The surface this binder covers on the glutaredoxin-like domain DUF836 mixes aromatic and charged side chains. Two tryptophans, a phenylalanine and a leucine offer nonpolar packing, while acidic, basic and glutamine residues lie among them on helices, strand and loops.

The target sequence is: MGGMTPLPRMSRKAQAPGRRRPPEERLVTLIGKPGCHLCDDARRIVADVCGRTGAAWEEKDITRDAELHRRYWEQIPVVLVDGEQHDFWRVDAERLRRALGA

The starting design, a helical minibinder of 83 residues, is: SMLRRLVRLVKADVKKLYRIYGKKDPGRFKKELFYDLQEIKKVLKKEAPKYIKKAKSVMFKIMDANSSEEALKIMNNFLKELQ

Computed backbone of the complex, before any changes:
Amino acid sequence: MGGMTPLPRMSRKAQAPGRRRPPEERLVTLIGKPGCHLCDDARRIVADVCGRTGAAWEEKDITRDAELHRRYWEQIPVVLVDGEQHDFWRVDAERLRRALGA
Amino acid sequence: SMLRRLVRLVKADVKKLYRIYGKKDPGRFKKELFYDLQEIKKVLKKEAPKYIKKAKSVMFKIMDANSSEEALKIMNNFLKELQ
């Protein structure tokens, strides 16, 4: 078996510990910017899933926060669940619903 | 060099990711390539900064790719350029 070492991963797609809490106690954060079509698509998905499950959500604009810009500008839109990165670019509604425990 | 070694590791990783996700989950395949490119960019900053602009362009082209096959071609062409 070739002896190759897998590259380190910085990705975090794991379900957060908050999976045991009901959706209405959870927070979804969408990180994006104005004029971003993928961000518009993600917003529609986040708003719909949170509306159906009762989870709260908020949106943050990387153009108004230098730390968010530095960290996320190449990756937007980014969706966090309870502060942990859940998904980016194109967001899957069913996967988000499951992450919220619904 | 660190870059040359990383390129070899990434080539192997890309083959593995394509085998695992290529047909099943093209979106996941593209996201995994993004993480490989982030690692390459860290080393490029130290050893070959002239390639940083190209690495960023490759990230966006992979995001826009319509298939795993297209994304794979884009990534492999870039890795070949770094050799």

Every structure here is computed, and every verdict on binding comes from a prediction about the interface, with nothing measured. Each design is made from the best one so far, the incumbent, and compared with it. Residues belong to the binder unless identified as the target's.

What happens when Asp36, in helix 2, is swapped to Tyr? Computed binding goes down, and the start remains the incumbent. Asp36 forms a salt bridge with target Arg9, whereas the variant cannot be placed reliably on the target. The bulky ring may be hard to accommodate, so the lost charge need not be the cause.

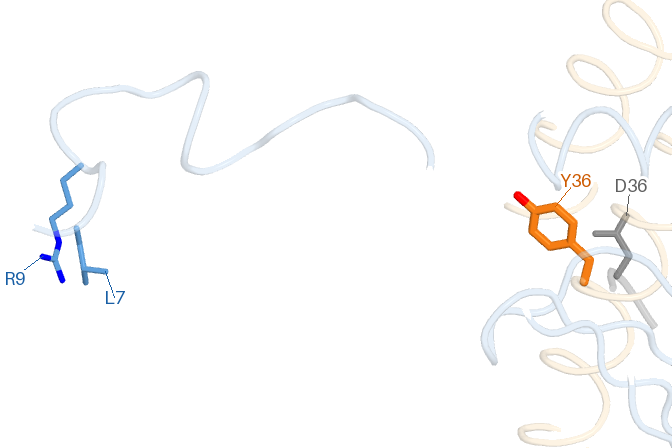
Asp36 to Tyr near target Leu7 and Arg9, with the old side chain gray, the new one orange and target residues blue. In every panel, a dashed line is a polar contact in that particular model; the description keeps to bonds found in a majority of the models.

How does its neighbour respond, with Tyr35 to Glu? The swap is predicted to be deleterious and is dropped. Tyr35 hydrogen bonds to target Gln85 and rests against target Phe88. The new binding geometry is uncertain, but a charged glutamate is probably a poor substitute for a ring that serves both polar and aromatic partners.

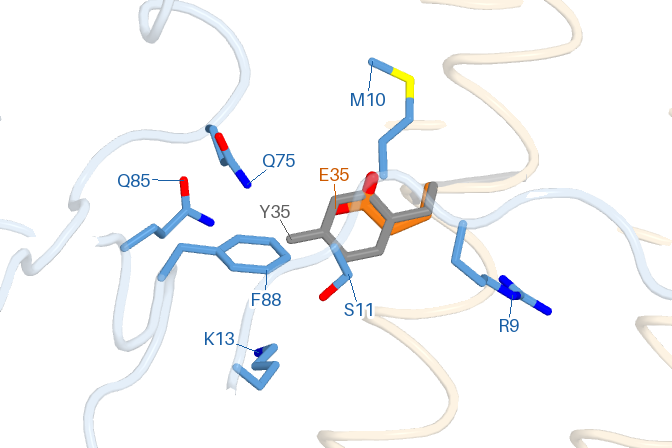
Tyr35 to Glu, laid onto the earlier pose, with target residues including Gln75, Gln85 and Phe88.

What about Leu6 to Ile, Glu39 to Arg and Lys42 to Glu together? This design is expected to be a weaker binder, and none of its swaps is kept. Leu6 in helix 1 and Lys42 in helix 2 have no lasting target contact, and Glu39 only grazes target Pro8. These sparse contacts do not explain the decline, and the variant yields no dependable pose.

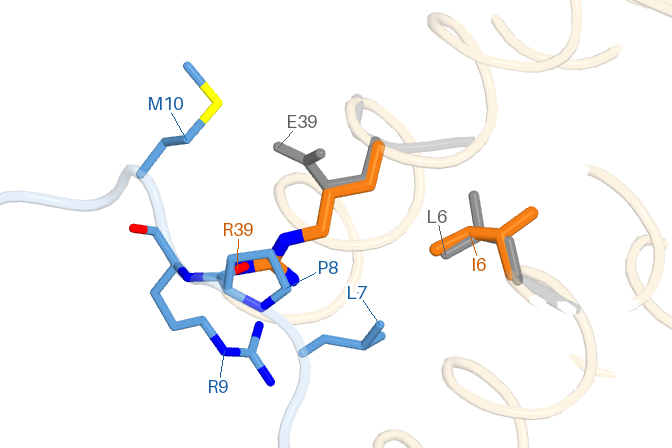
Glu39 to Arg and Leu6 to Ile, laid onto the earlier pose, beside target Leu7, Pro8, Arg9 and Met10.

How does a design combining Val10 to Phe, Asp13 to Phe and Lys30 to Trp fare? The combination is predicted to destabilize the complex, so the start stays. Asp13, in helix 1, lies against target Leu7 and pairs with target Arg9, while Val10 and Lys30 just brush target Leu7 and Trp89, respectively. Where the new rings settle is unclear. Crowding or the lost salt bridge could matter, but no single swap can be blamed.

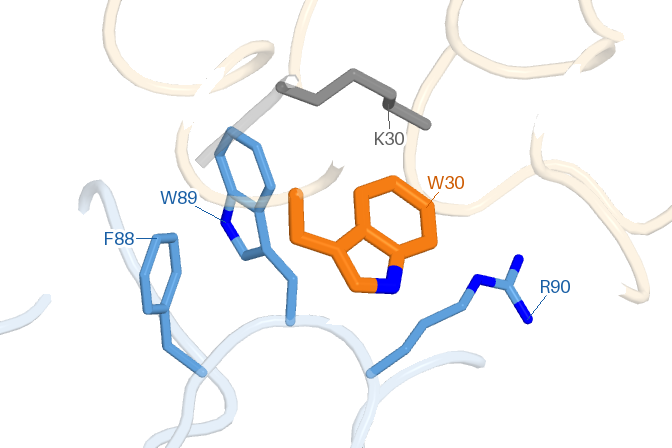
Lys30 to Trp beside target Phe88, Trp89 and Arg90.

What does Lys16 to Met do in helix 1? It is predicted to be neutral and is not adopted. Neither side chain engages the target steadily, which probably explains why removing the charge matters little.

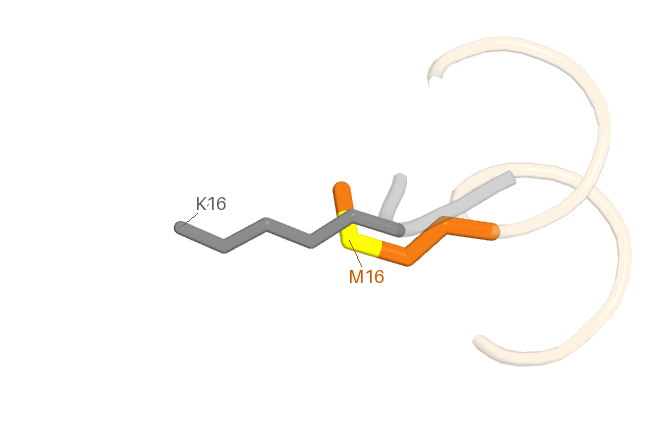
Lys16 to Met, with no target residue near enough to draw.

And Met63 to Arg, in helix 3? Computed binding goes up sharply, and this design becomes the incumbent. Arginine nestles against target Leu38 and Trp89 just as methionine does, and Met59 gains a contact with that tryptophan. Arginine's long, flexible chain ends in a flat cation that can interact well with aromatic rings, a plausible advantage that the contacts alone do not establish.

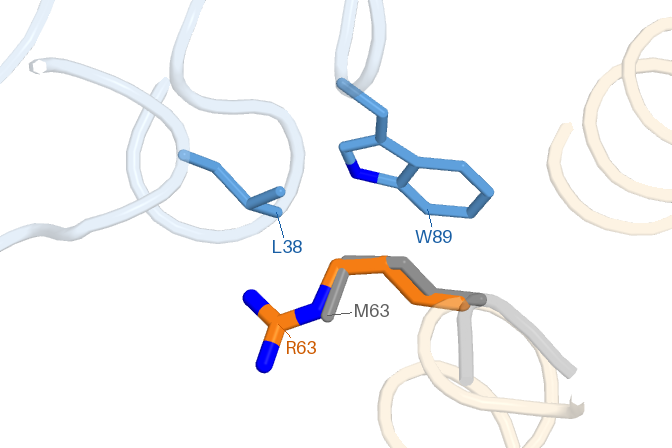
Met63 to Arg beside target Leu38 and Trp89.

With Arg63 in place, what comes of Tyr35 to Val? The swap is predicted to be deleterious, and tyrosine stays. Valine touches target Pro8 but gives up the hydrogen bond to target Gln85 and the packing with target Phe88. Lys31 and Phe34 gain contacts, while Met59 loses its own with target Glu74 and Trp89. Taken with the glutamate result, this suggests that the site favors tyrosine's reach, ring and hydroxyl.

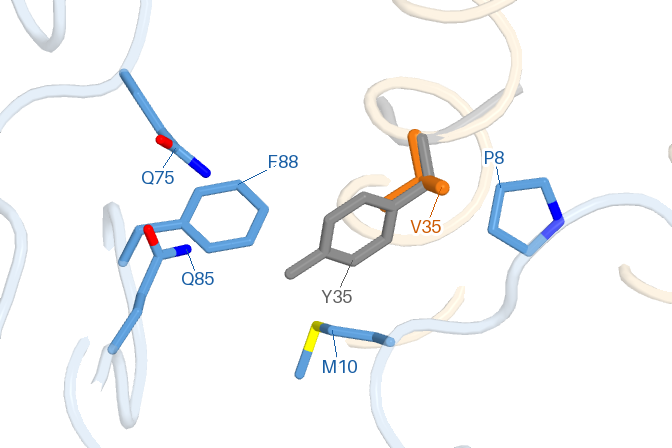
Tyr35 to Val among target Pro8, Met10, Gln75, Gln85 and Phe88.

What follows from Lys31 to Tyr, in helix 2? The design is expected to be a much weaker binder and is set aside. Lys31 forms a salt bridge with target Asp87, lies along target Phe88 and hydrogen bonds to the backbone of target Arg90. No convincing arrangement emerges for the variant, presumably because a rigid, neutral ring cannot reproduce that network.

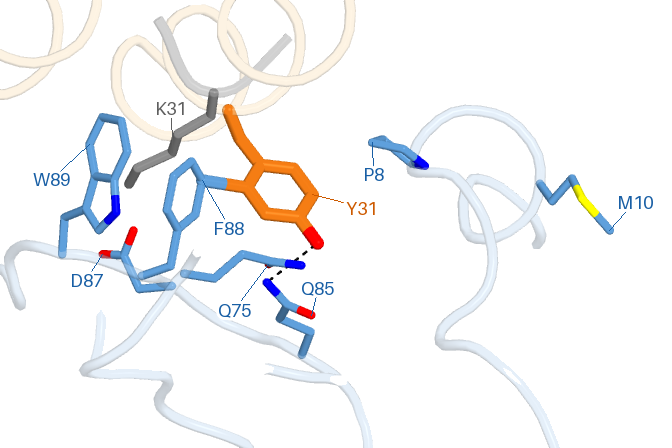
Lys31 to Tyr with target residues including Asp87, Phe88 and Trp89.

Where does Lys42 to Arg take the design? Computed binding holds about level, and the incumbent stands. The swap preserves the charge, and neither residue has a persistent partner on the target.

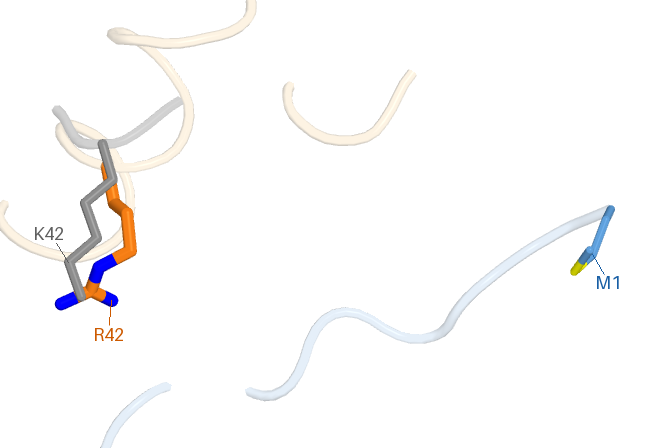
Lys42 to Arg near target Met1.

How does Met59 to Asp play out in helix 3? It is predicted to destabilize the complex and is discarded. Methionine packs against target Glu74 and Trp89. Aspartate keeps only the glutamate contact, bringing two negative charges together, and Lys56 loses touch with target Trp73. Repulsion and reduced nonpolar surface likely outweigh a new contact between Glu32 and target Arg9.

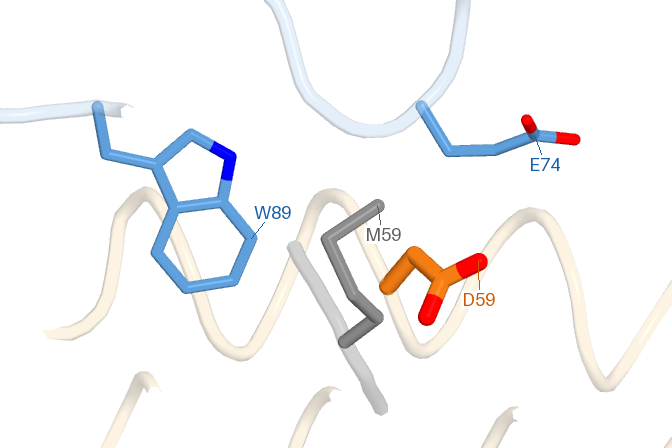
Met59 to Asp beside target Glu74 and Trp89.

What is the effect of Arg63 to Trp? Computed binding goes down steeply, so arginine is retained. Arg63 sits against target Leu38 and Trp89, but the tryptophan design has no trustworthy placement. Since methionine and arginine both fit, the site may accept a flexible chain more readily than a broad, rigid ring.

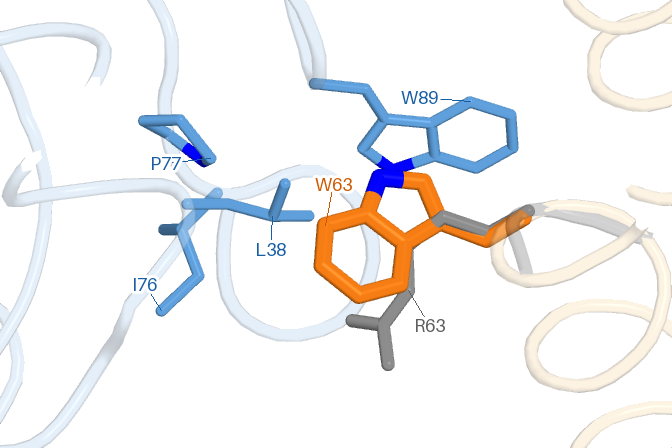
Arg63 to Trp, laid onto the earlier pose, with target Leu38, Ile76, Pro77 and Trp89.

What about Met59 to Ile? This swap is predicted to be strongly beneficial, and it joins Arg63 in a new incumbent. Isoleucine packs against target Glu74 without aspartate's charge, and its compact, branched shape may fit more snugly than methionine. The contacts do not account for so large a gain, however: none is added, and Lys56 slips away from target Trp73.

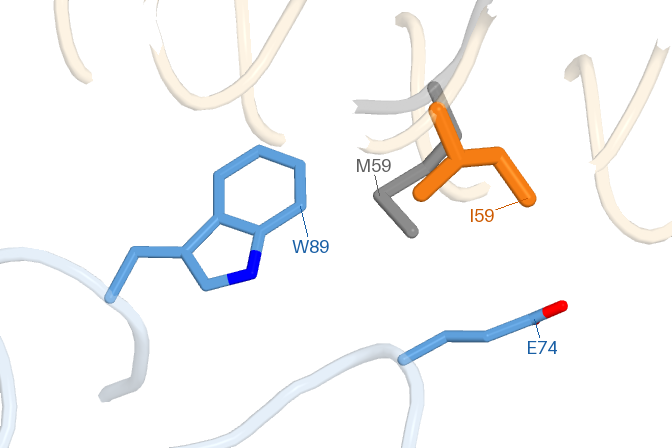
Met59 to Ile beside target Glu74 and Trp89.

How does Arg28 to Gln, in helix 2, compare? It is predicted to be neutral and is not carried forward. Neither residue makes steady contact with the target. Elsewhere, Glu39 picks up target Leu7 as Lys31 lets go of target Met10, apparently with little net effect.

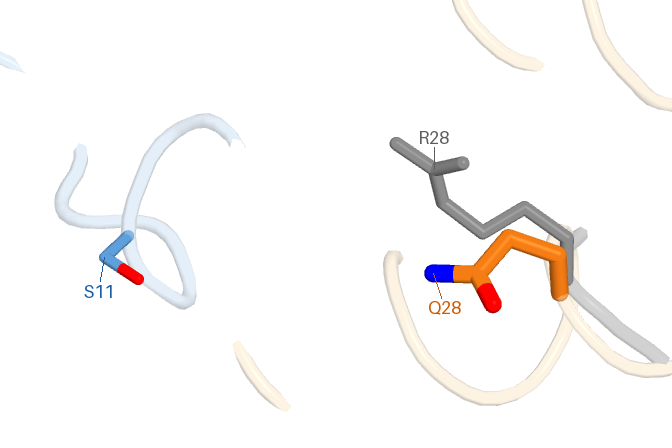
Arg28 to Gln near target Ser11.

What happens with Lys41 to Tyr, further along that helix? The swap is predicted to destabilize the complex severely, and lysine stays. The salt bridge to target Glu74 gives way to packing against target Gln75, Phe88 and Trp89, and the binder shifts. Lys31 gains a salt bridge to target Asp92 but loses the one to target Asp87, along with a hydrogen bond to the backbone of target Phe88. The added aromatic packing seems a poor trade for the original polar anchors.

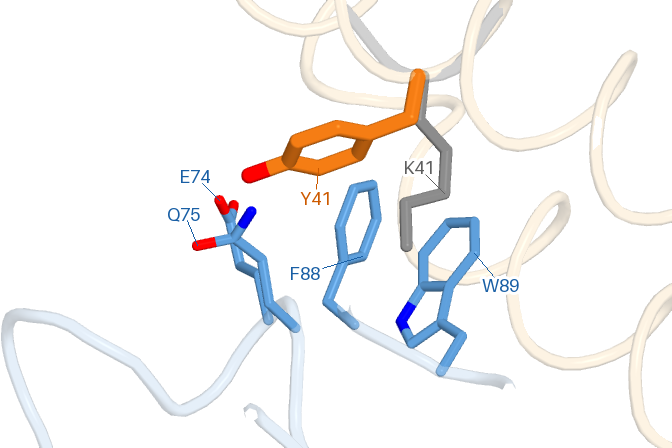
Lys41 to Tyr, with the old binder laid onto the new pose, among target Glu74, Gln75, Phe88 and Trp89.

How does Asp36 to Val turn out? Computed binding is essentially unchanged, and the incumbent remains. The binder moves, and both position 36 and Glu32 lose their salt bridges to target Arg9. Those pairs therefore look dispensable in this background, which supports bulk as the earlier trouble with Tyr36.

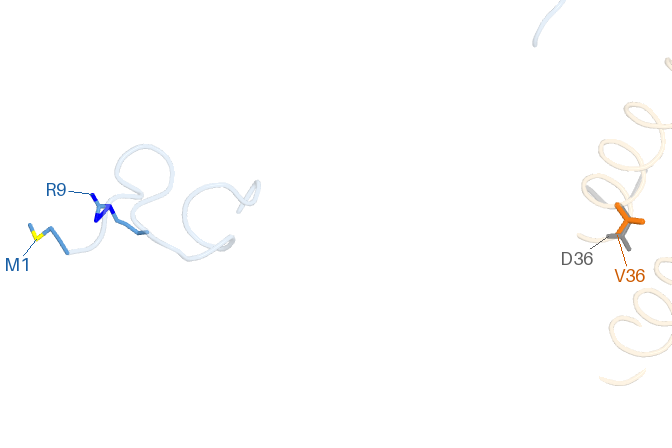
Asp36 to Val near target Met1 and Arg9.

What do Leu6 to Lys, Glu32 to Asp and Lys56 to Glu do together? They are predicted to stabilize the complex, and all three are kept. Position 6 still has no steady target contact. The pose shifts, and neither Asp32 nor Asp36 pairs with target Arg9. In helix 3, where Lys56 only skims target Glu74, Glu56 packs against target Trp73 despite sitting near that glutamate's like charge. This packing may help, but the credit cannot be divided among the swaps.

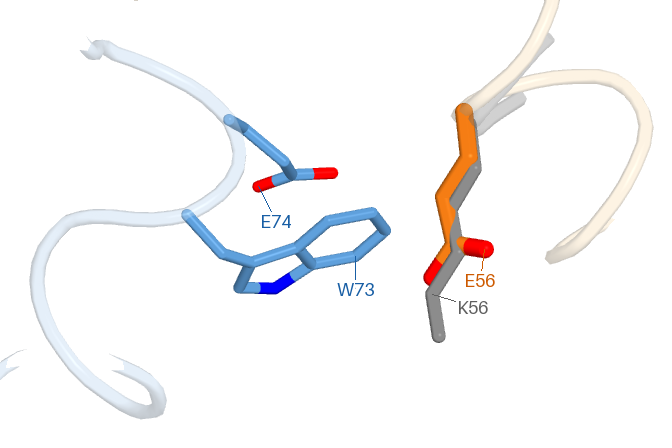
Lys56 to Glu beside target Trp73 and Glu74.

That design is the best of the series and is expected to be a much stronger binder than the start. It carries Leu6 to Lys, Glu32 to Asp, Lys56 to Glu, Met59 to Ile and Met63 to Arg, and its interface is modelled with confidence.

Its sequence is: SMLRRKVRLVKADVKKLYRIYGKKDPGRFKKDLFYDLQEIKKVLKKEAPKYIKKAESVIFKIRDANSSEEALKIMNNFLKELQ

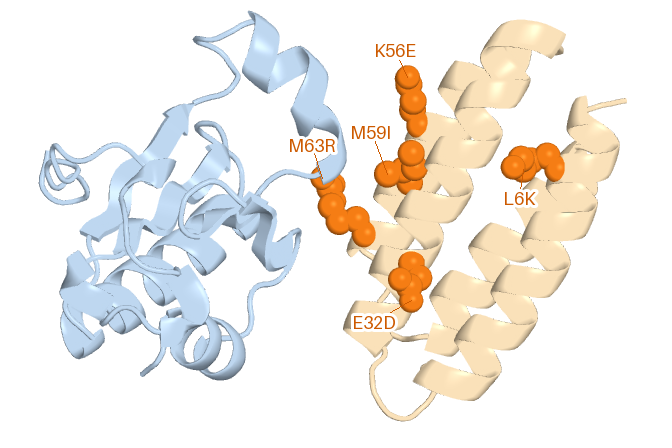
The whole final complex, with the target pale blue, the binder pale orange and side chains that differ from the start as orange spheres.

So what does this target want? The predictions favor an interface carried by helices 2 and 3. On helix 2, they favor positive charges at Lys31 and Lys41, facing target Asp87 and Glu74, and Tyr35 spanning target Gln85 and Phe88. Phe34 packs against target Glu74, Gln75, Phe88 and Trp89, and Gln38 hydrogen bonds to target Glu74, though neither position is varied here. On helix 3, they favor a compact hydrophobic Ile59 against target Glu74 and Trp89, and a long, cationic Arg63 against target Leu38 and Trp89, while Glu56 and the untested Phe60 cover target Trp73.

The predictions disfavor aromatic replacements at binder positions 31, 36, 41 and 63, an acid at 59, and glutamate or valine at 35. Salt bridges to target Arg9 appear optional, whereas those to target Glu74 and Asp87 look worth preserving.